Nanobody variants against a Pseudomonas peptidase inhibitor

A tyrosine on one of the target's helices is the landmark of this site. It is the only aromatic residue there, and the starting nanobody engages both its ring and its backbone. The target is a peptidase inhibitor from Pseudomonas, possibly a single domain of it. Every structure and outcome here is computed by a predictive model, and none is measured.

Target sequence: MPNNPDQCDVSVAQYTLGQKCTPELLEEVRALANGAPVRATGPTYPSTFDRRPRRINLHTNADRIIISIHCG

Starting nanobody: QVQLQESGGGLVQAGGSLRLSCAASGRTFSTLLMGWYRQAPGKEREFVATINQFGGSLYADSVKGRFTISRDNAKNTVYLQMNSLKPEDTAVYYCAAIDPSALGVYLRNPTIYDYWGQGTQVTVSS

Predicted complex (target, then binder):
């Protein structure tokens, strides 16, 4: 498992795949990631142009179901 | 295969403290997600706390600020420090574990955990 300090560790959030993304789940992931920045992305969320390599992104479909996880 | 054994339960007065231990043996998973659940008589097993391989932790609202989960990977042991104990904390406390690569699971749901200890009784008198 790569432990790159310039990148987030997506493994802390893998358990969320397939779950509905809620504000409560975001806080849960933040706690499990020792306070790392966490956000939701997808068609129902605002787009941003920033990139934050340590931020965990929970990417969702139109129903806000988490379908992938990435750093950025 | 992981085997879990709890210890440290007992009788304590309200306002007191106990520390529970959960030793993992057989096959050691330093990457396991570990947790504590409790069951009072006549009630369903309920989530208390969980800790992942990086030390990130979750707590039930009823114990937040009073209980602290921690792990010592050198000893393959997870602890639950219980402070400011109340009579409603009286229960059998169980240690549980799951591989953190499991997908689509709700960490507060006891049915997802693959490995369980035998439990240790905590009794808080008023």
């Amino acid at each position: 498992m790569p432990n790159n300090p310039d990148q987030c560790d997506v493994s802390v959030a893998q358990y969320t795949l397939g779950q509905k993304c809620t504000p409560e789940l975001l806080e849960e992931v933040r706690a499990l990631a020792n306070g790392a920045p966490v956000r939701a992305t997808g068609p129902t969320y605002p787009s941003t142009f920033d990139r934050r390599p340590r931020r965990i992104n929970l990417h969702t479909n139109a129903d806000r179901i988490i379908i992938s996880i990435h750093c950025g | 295969q992981v085997q879990l054994q709890e210890s440290g339960g007992g009788l304590v007065q309200a306002g007191g403290s106990l520390r529970l231990s959960c030793a993992a043996s057989g096959r050691t998973f330093s990457t396991l997600l570990m947790g504590w659940y409790r069951q009072a008589p006549g009630k369903e097993r309920e989530f208390v706390a969980t800790i992942n391989q990086f030390g990130g932790s979750l707590y039930a609202d009823s114990v937040k600020g009073r209980f602290t989960i921690s792990r010592d990977n050198a000893k393959n042991t997870v602890y639950l420090q219980m402070n400011s104990l109340k009579p409603e904390d009286t229960a059998v406390y169980y240690c549980a574990a799951i591989d953190p690569s499991a997908l689509g699971v709700y960490l507060r749901n006891p049915t997802i955990y693959d490995y369980w200890g035998q439990g240790t009784q905590v009794t808080v008198s008023s």

Numbering is sequential along each chain, without an antibody scheme. In the binder's CDR3, Gly104 and Val105 make backbone hydrogen bonds with that tyrosine, Tyr15, while Val105 and Leu107 lie against it. Binder Arg108 forms a salt bridge with target Glu28, and CDR2 reaches target Asp9, Val12, Glu28, Leu32 and Asn34. Each round is built on and compared with the current lead, initially this starting design.

Round 1 changes leucine 103 to valine, and the variant scores above the starting design. This CDR3 residue rests against target Gln14 and Leu17 both before and after, so the contacts do not explain the gain. A shorter, beta-branched side chain may steady the loop while covering the same patch. The variant becomes the current lead.

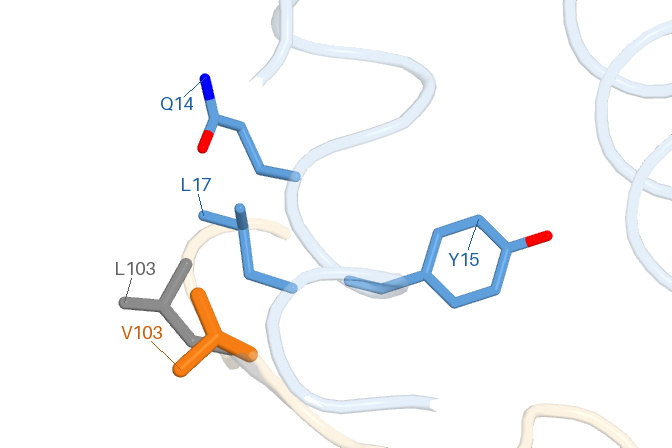
Leucine 103 to valine, with the old side chain gray, the new one orange, and target Gln14, Tyr15 and Leu17 blue. Dashes in these pictures mark polar contacts in a single prediction; the discussion ignores those that don't recur across predictions.

Round 2 takes asparagine 52 to glutamine, which is predicted to bind far more weakly. Asn52, in CDR2, hydrogen-bonds to the backbone of target Leu32, and with glutamine the nanobody cannot be placed reliably. The amide is the same, so the extra methylene probably carries it past a partner that has little freedom to move. Asparagine stays.

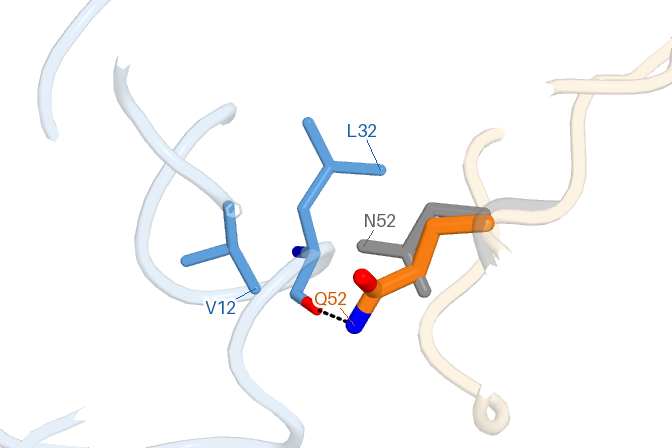
Asparagine 52 to glutamine, beside target Val12 and Leu32.

In round 3, phenylalanine 54 to tyrosine scores about level with the current lead. Phe54, also in CDR2, lies against target Asp9 and Val12 and has a backbone hydrogen bond with target Asn34. Tyrosine keeps all this and adds hydrogen bonds to target Asp9 and Ser11. These may only repay the cost of taking the polar groups out of water. The edit is not kept.

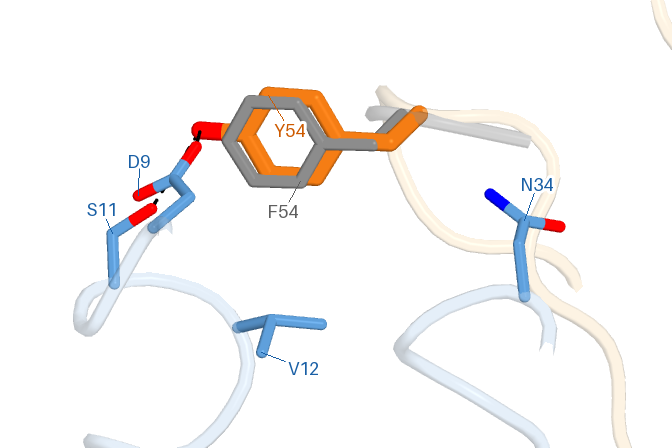
Phenylalanine 54 to tyrosine, with target Asp9, Ser11, Val12 and Asn34.

Round 4 pairs phenylalanine 54 to tyrosine with valine 105 to glutamate, and scores far below the current lead. No dependable complex emerges, and both edits are dropped. Since the tyrosine was neutral alone, suspicion falls on the glutamate, which puts a charge where valine offered a nonpolar surface to target Tyr15.

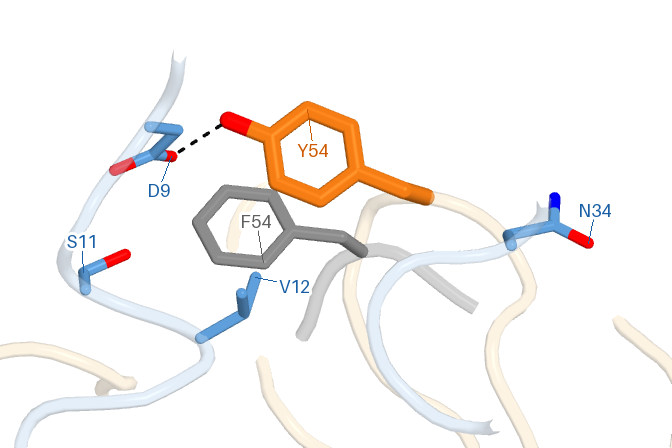
The phenylalanine 54 to tyrosine edit, near target Asp9, Ser11, Val12 and Asn34.

Round 5 combines phenylalanine 54 to tryptophan with valine 103 to asparagine, and predicted binding is essentially unchanged. The indole keeps the old contacts, spreads onto target Met1 and Ser11, and hydrogen-bonds to Asp9. Binder Asn103 still meets target Leu17 but gives up Gln14. A gain could be cancelling a loss, or both edits could be neutral. Neither is carried forward.

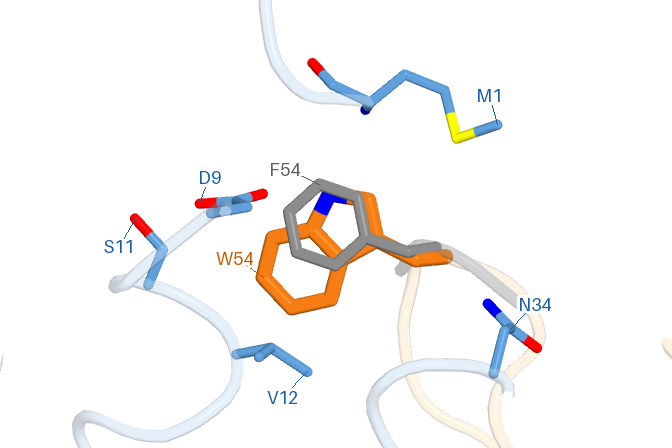
Phenylalanine 54 to tryptophan, among target Met1, Asp9, Ser11, Val12 and Asn34.

With phenylalanine 54 to lysine and leucine 107 to lysine, the round 6 variant is predicted to bind much more weakly and is set aside. Its placement is too uncertain to read contacts from. Two hydrophobic side chains become charged at once, one beside target Asp9 and Val12, the other against target Tyr15, and this round alone cannot divide the blame.

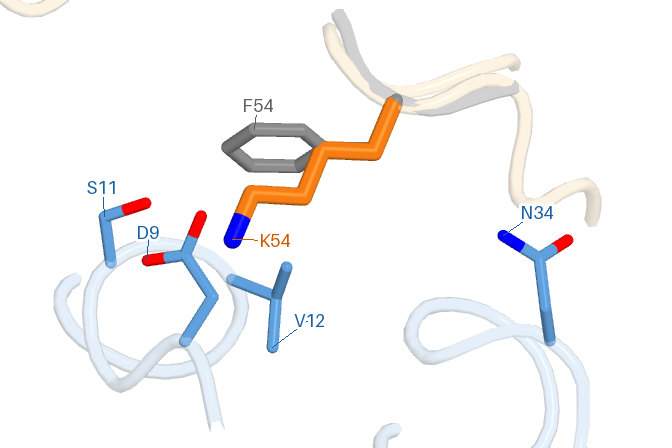
Phenylalanine 54 to lysine, overlaid on the earlier design's pose, with target Asp9, Ser11, Val12 and Asn34.

Round 7 changes valine 105 to tryptophan and leucine 107 to tyrosine, and the pair scores far below the current lead. Both original side chains sit against target Tyr15, and the variant finds no convincing binding mode. Two large rings probably crowd a space that suits compact aliphatic groups, though either might be enough. Both are discarded.

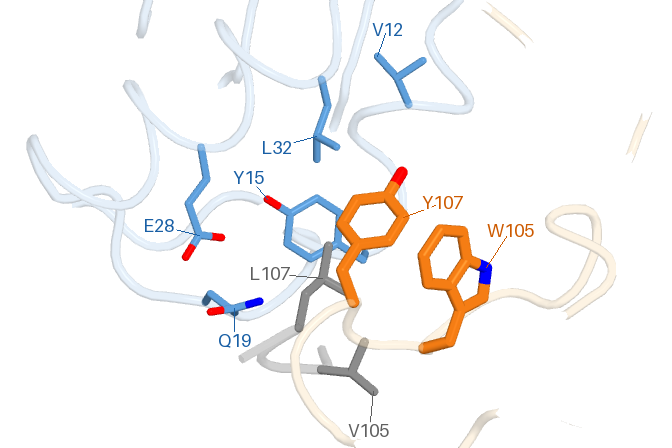
Valine 105 to tryptophan and leucine 107 to tyrosine, with target Val12, Tyr15, Gln19, Glu28 and Leu32.

Valine 103 to asparagine and tyrosine 106 to tryptophan make up round 8, and predicted binding is far weaker. In the current lead, Val103 covers target Gln14 and Leu17 while Tyr106 leans on target Gln19. The variant gives no trustworthy structure and is dropped. Asparagine was tolerated in round 5, albeit with a different partner, so the bulkier ring at 106 is the likelier cause.

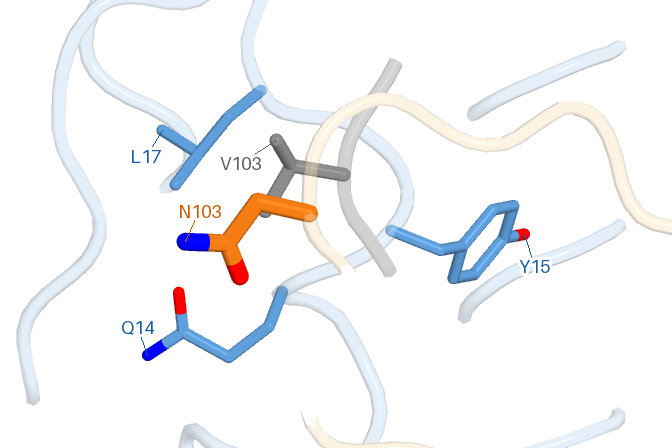
Valine 103 to asparagine, beside target Gln14, Tyr15 and Leu17.

Round 9, phenylalanine 54 to leucine, scores about the same as the current lead. Leucine preserves the contacts with target Asp9, Val12 and Asn34, and the neighbouring binder Gln53 picks up a hydrogen bond to target Ser11. This position apparently does not need an aromatic ring. The current lead is unchanged.

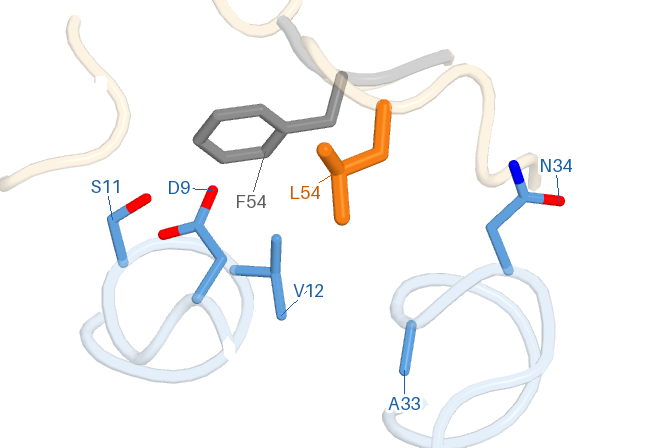
Phenylalanine 54 to leucine, with target Asp9, Ser11, Val12, Ala33 and Asn34.

In round 10 the edit is glycine 56 to glutamine, and the nanobody is predicted to bind far more weakly. This CDR2 glycine only grazes target Ala31, Leu32 and Asn34, yet without it the docking becomes uncertain. There may be no room for a side chain, or the turn may need backbone angles that glycine adopts most easily. Glycine remains.

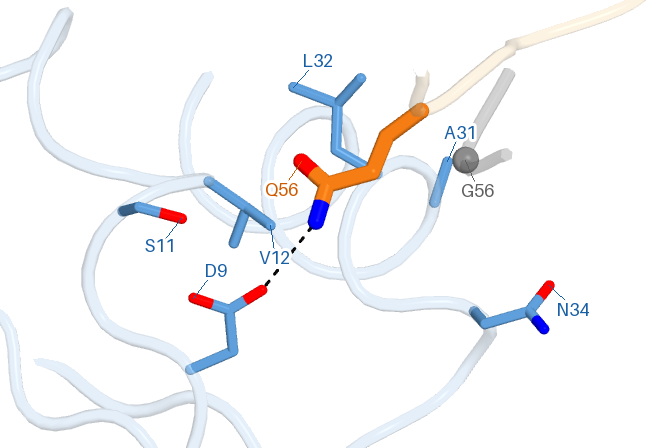
Glycine 56 to glutamine, with target residues including Ala31, Leu32 and Asn34.

Round 11 turns tyrosine 106 to leucine and scores far below the current lead. The tyrosine lies along target Gln19, whereas the leucine variant has no well-defined position on the target. Taken with round 8, this suggests that a flat ring of about tyrosine's size matters, either for meeting the glutamine or for shaping CDR3. Tyrosine is retained.

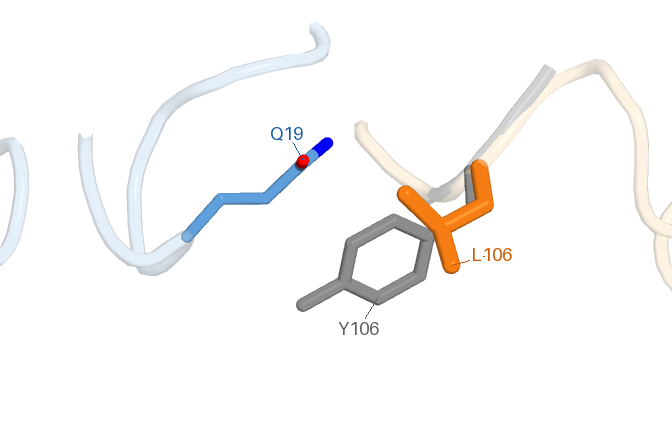
Tyrosine 106 to leucine, overlaid on the earlier design's pose, next to target Gln19.

Round 12 brings threonine 50 to phenylalanine together with glycine 104 to leucine, and is predicted to bind much more weakly. Thr50, in CDR2, just brushes target Leu32, while Gly104 pairs its backbone with those of target Tyr15 and Leu17. Added bulk could disrupt that close approach, but with no reliable complex and neither edit tested alone, the cause stays open. Neither is kept.

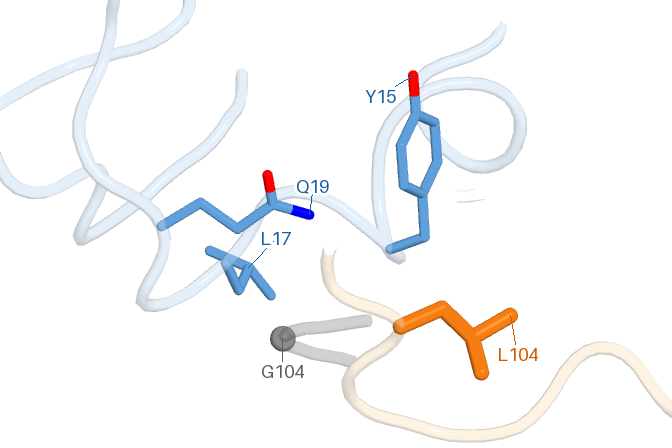
Glycine 104 to leucine, overlaid on the earlier design's pose, with target Tyr15, Leu17 and Gln19.

Round 13 changes serine 101 to arginine and alanine 102 to arginine, and scores above the current lead. In CDR3, Ser101 has no consistent target contact, whereas Arg101 makes a backbone hydrogen bond with target Gln14. Position 102 only skims target Gln14 and Tyr15 either way, and binder Phe54 loses its backbone bond with target Asn34. The new bond, a shift in the loop or the added positive charge might be responsible, and neither arginine can be credited alone. Both join Val103 in the current lead.

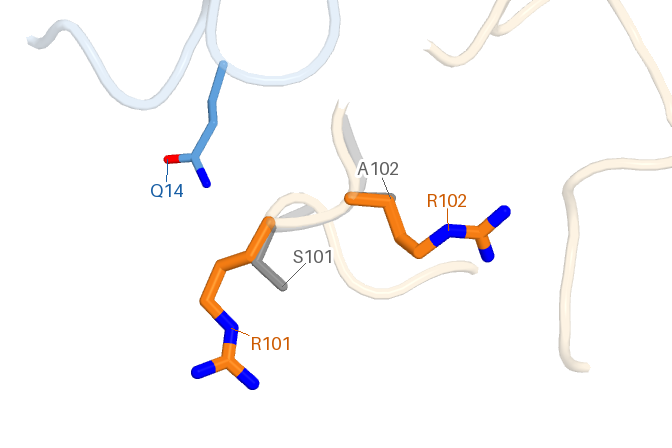
Serine 101 to arginine and alanine 102 to arginine, beside target Gln14.

For round 14, leucine 58 to valine and leucine 107 to tyrosine give far weaker predicted binding. Leu58, in CDR2, lies across target Glu28 and Leu32, and Leu107 meets target Tyr15. The variant does not settle into a credible complex and is dropped. Valine may fall short of its partners, and tyrosine at 107 now features in two large losses, but neither edit is isolated.

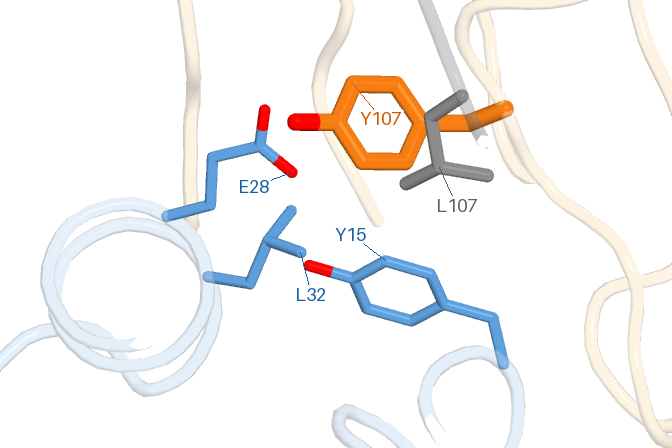
Leucine 107 to tyrosine, with target Tyr15, Glu28 and Leu32.

Round 15 makes the single edit valine 105 to tyrosine, which scores far below the current lead. At this stage Val105 holds the target through backbone hydrogen bonds with Tyr15 and Gln19. The new ring presses against Tyr15 and the Gln19 bond survives, but the backbone pairing with Tyr15 is gone. Target Leu32 also trades its contact with binder Leu58 for one with Leu107. The larger side chain seems to push the interface out of register, so valine stays.

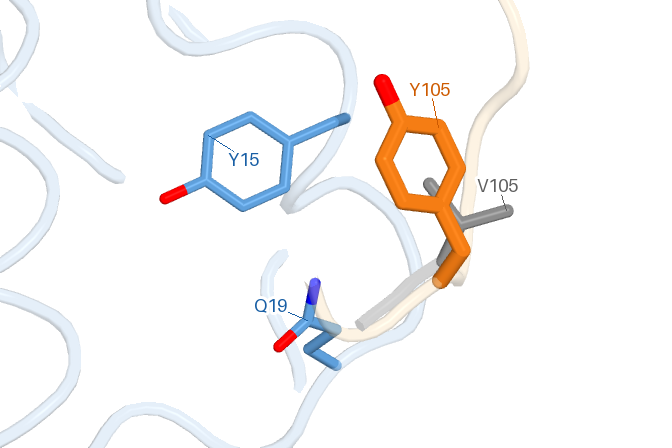
Valine 105 to tyrosine, beside target Tyr15 and Gln19.

Serine 57 to tryptophan, in round 16, is predicted to bind far more weakly. The CDR2 serine makes only glancing contact with target Ala31 and Leu32, and the variant cannot be docked with any certainty. An indole is plausibly too large to fit beside the end of that helix. The edit is left behind.

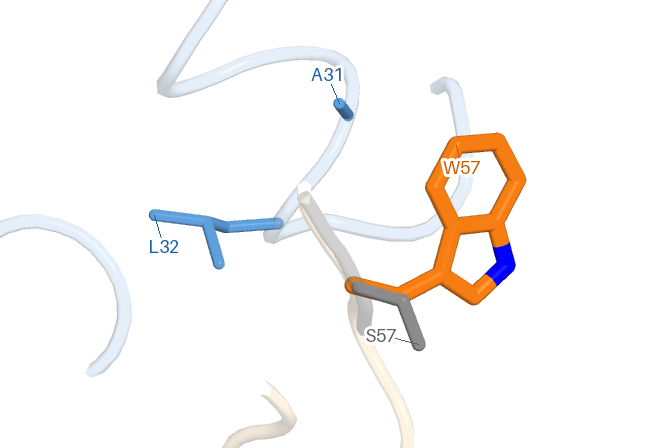
Serine 57 to tryptophan, overlaid on the earlier design's pose, near target Ala31 and Leu32.

Round 17 changes phenylalanine 54 to lysine, and the variant is predicted to bind more tightly than the current lead. Lysine lies against target Asp9 and Val12 as the ring did, and adds a salt bridge with Asp9. The backbone bond with target Asn34 returns, and binder Gln53 hydrogen-bonds to target Ser11. Leucine had those two bonds in round 9 without a gain, which points to the charge pair, although the background differs. The result also suggests that lysine at 107 was the trouble in round 6. The edit is kept.

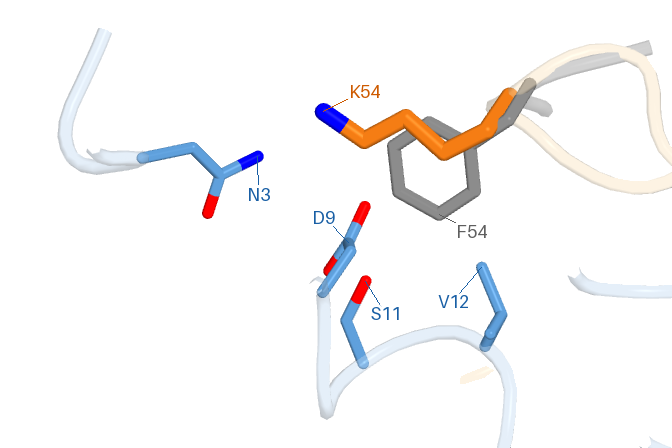
Phenylalanine 54 to lysine, with target Asn3, Asp9, Ser11 and Val12.

The best design of the series carries Lys54, Arg101, Arg102 and Val103. It scores far above the starting nanobody, and its interface is predicted with confidence.

Best design: QVQLQESGGGLVQAGGSLRLSCAASGRTFSTLLMGWYRQAPGKEREFVATINQKGGSLYADSVKGRFTISRDNAKNTVYLQMNSLKPEDTAVYYCAAIDPRRVGVYLRNPTIYDYWGQGTQVTVSS

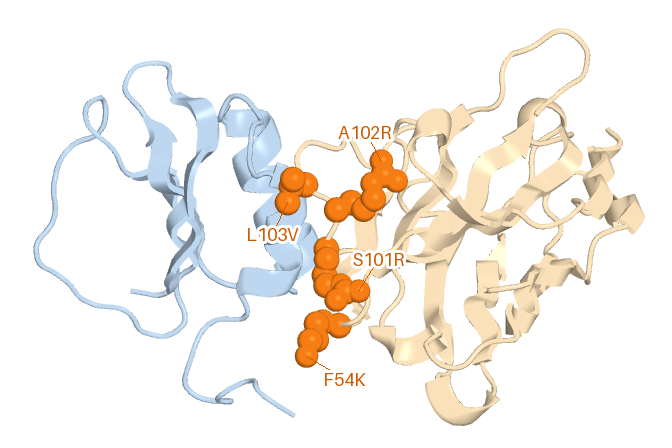
The whole final complex, with the target pale blue, the binder pale orange and the side chains that differ from the start as orange spheres.

For this target, the predictions favor a CDR3 whose backbone pairs closely with target Tyr15 and Leu17. On the binder, that means keeping glycine at 104, a compact valine at 105 and leucine at 107, with Tyr106 against target Gln19. The evidence for 105 and 106 includes single edits, while that for 104 and 107 comes only from pairs. Valine is preferred to leucine at 103, and arginines at 101 and 102 are favored together. Binder Arg108 keeps its salt bridge with target Glu28, though it is never varied.

In CDR2, the predictions favor asparagine at 52 for reaching the backbone of target Leu32, small residues at 56 and 57, and probably leucine at 58. Position 54 is the tolerant one, and does best with lysine, which can cover target Val12 while pairing with Asp9. The things to avoid are bulk or charge at binder positions 105 and 107, large side chains where CDR2 passes close to target Ala31 and Leu32, and any added side-chain contact that costs the backbone pairing with target Tyr15.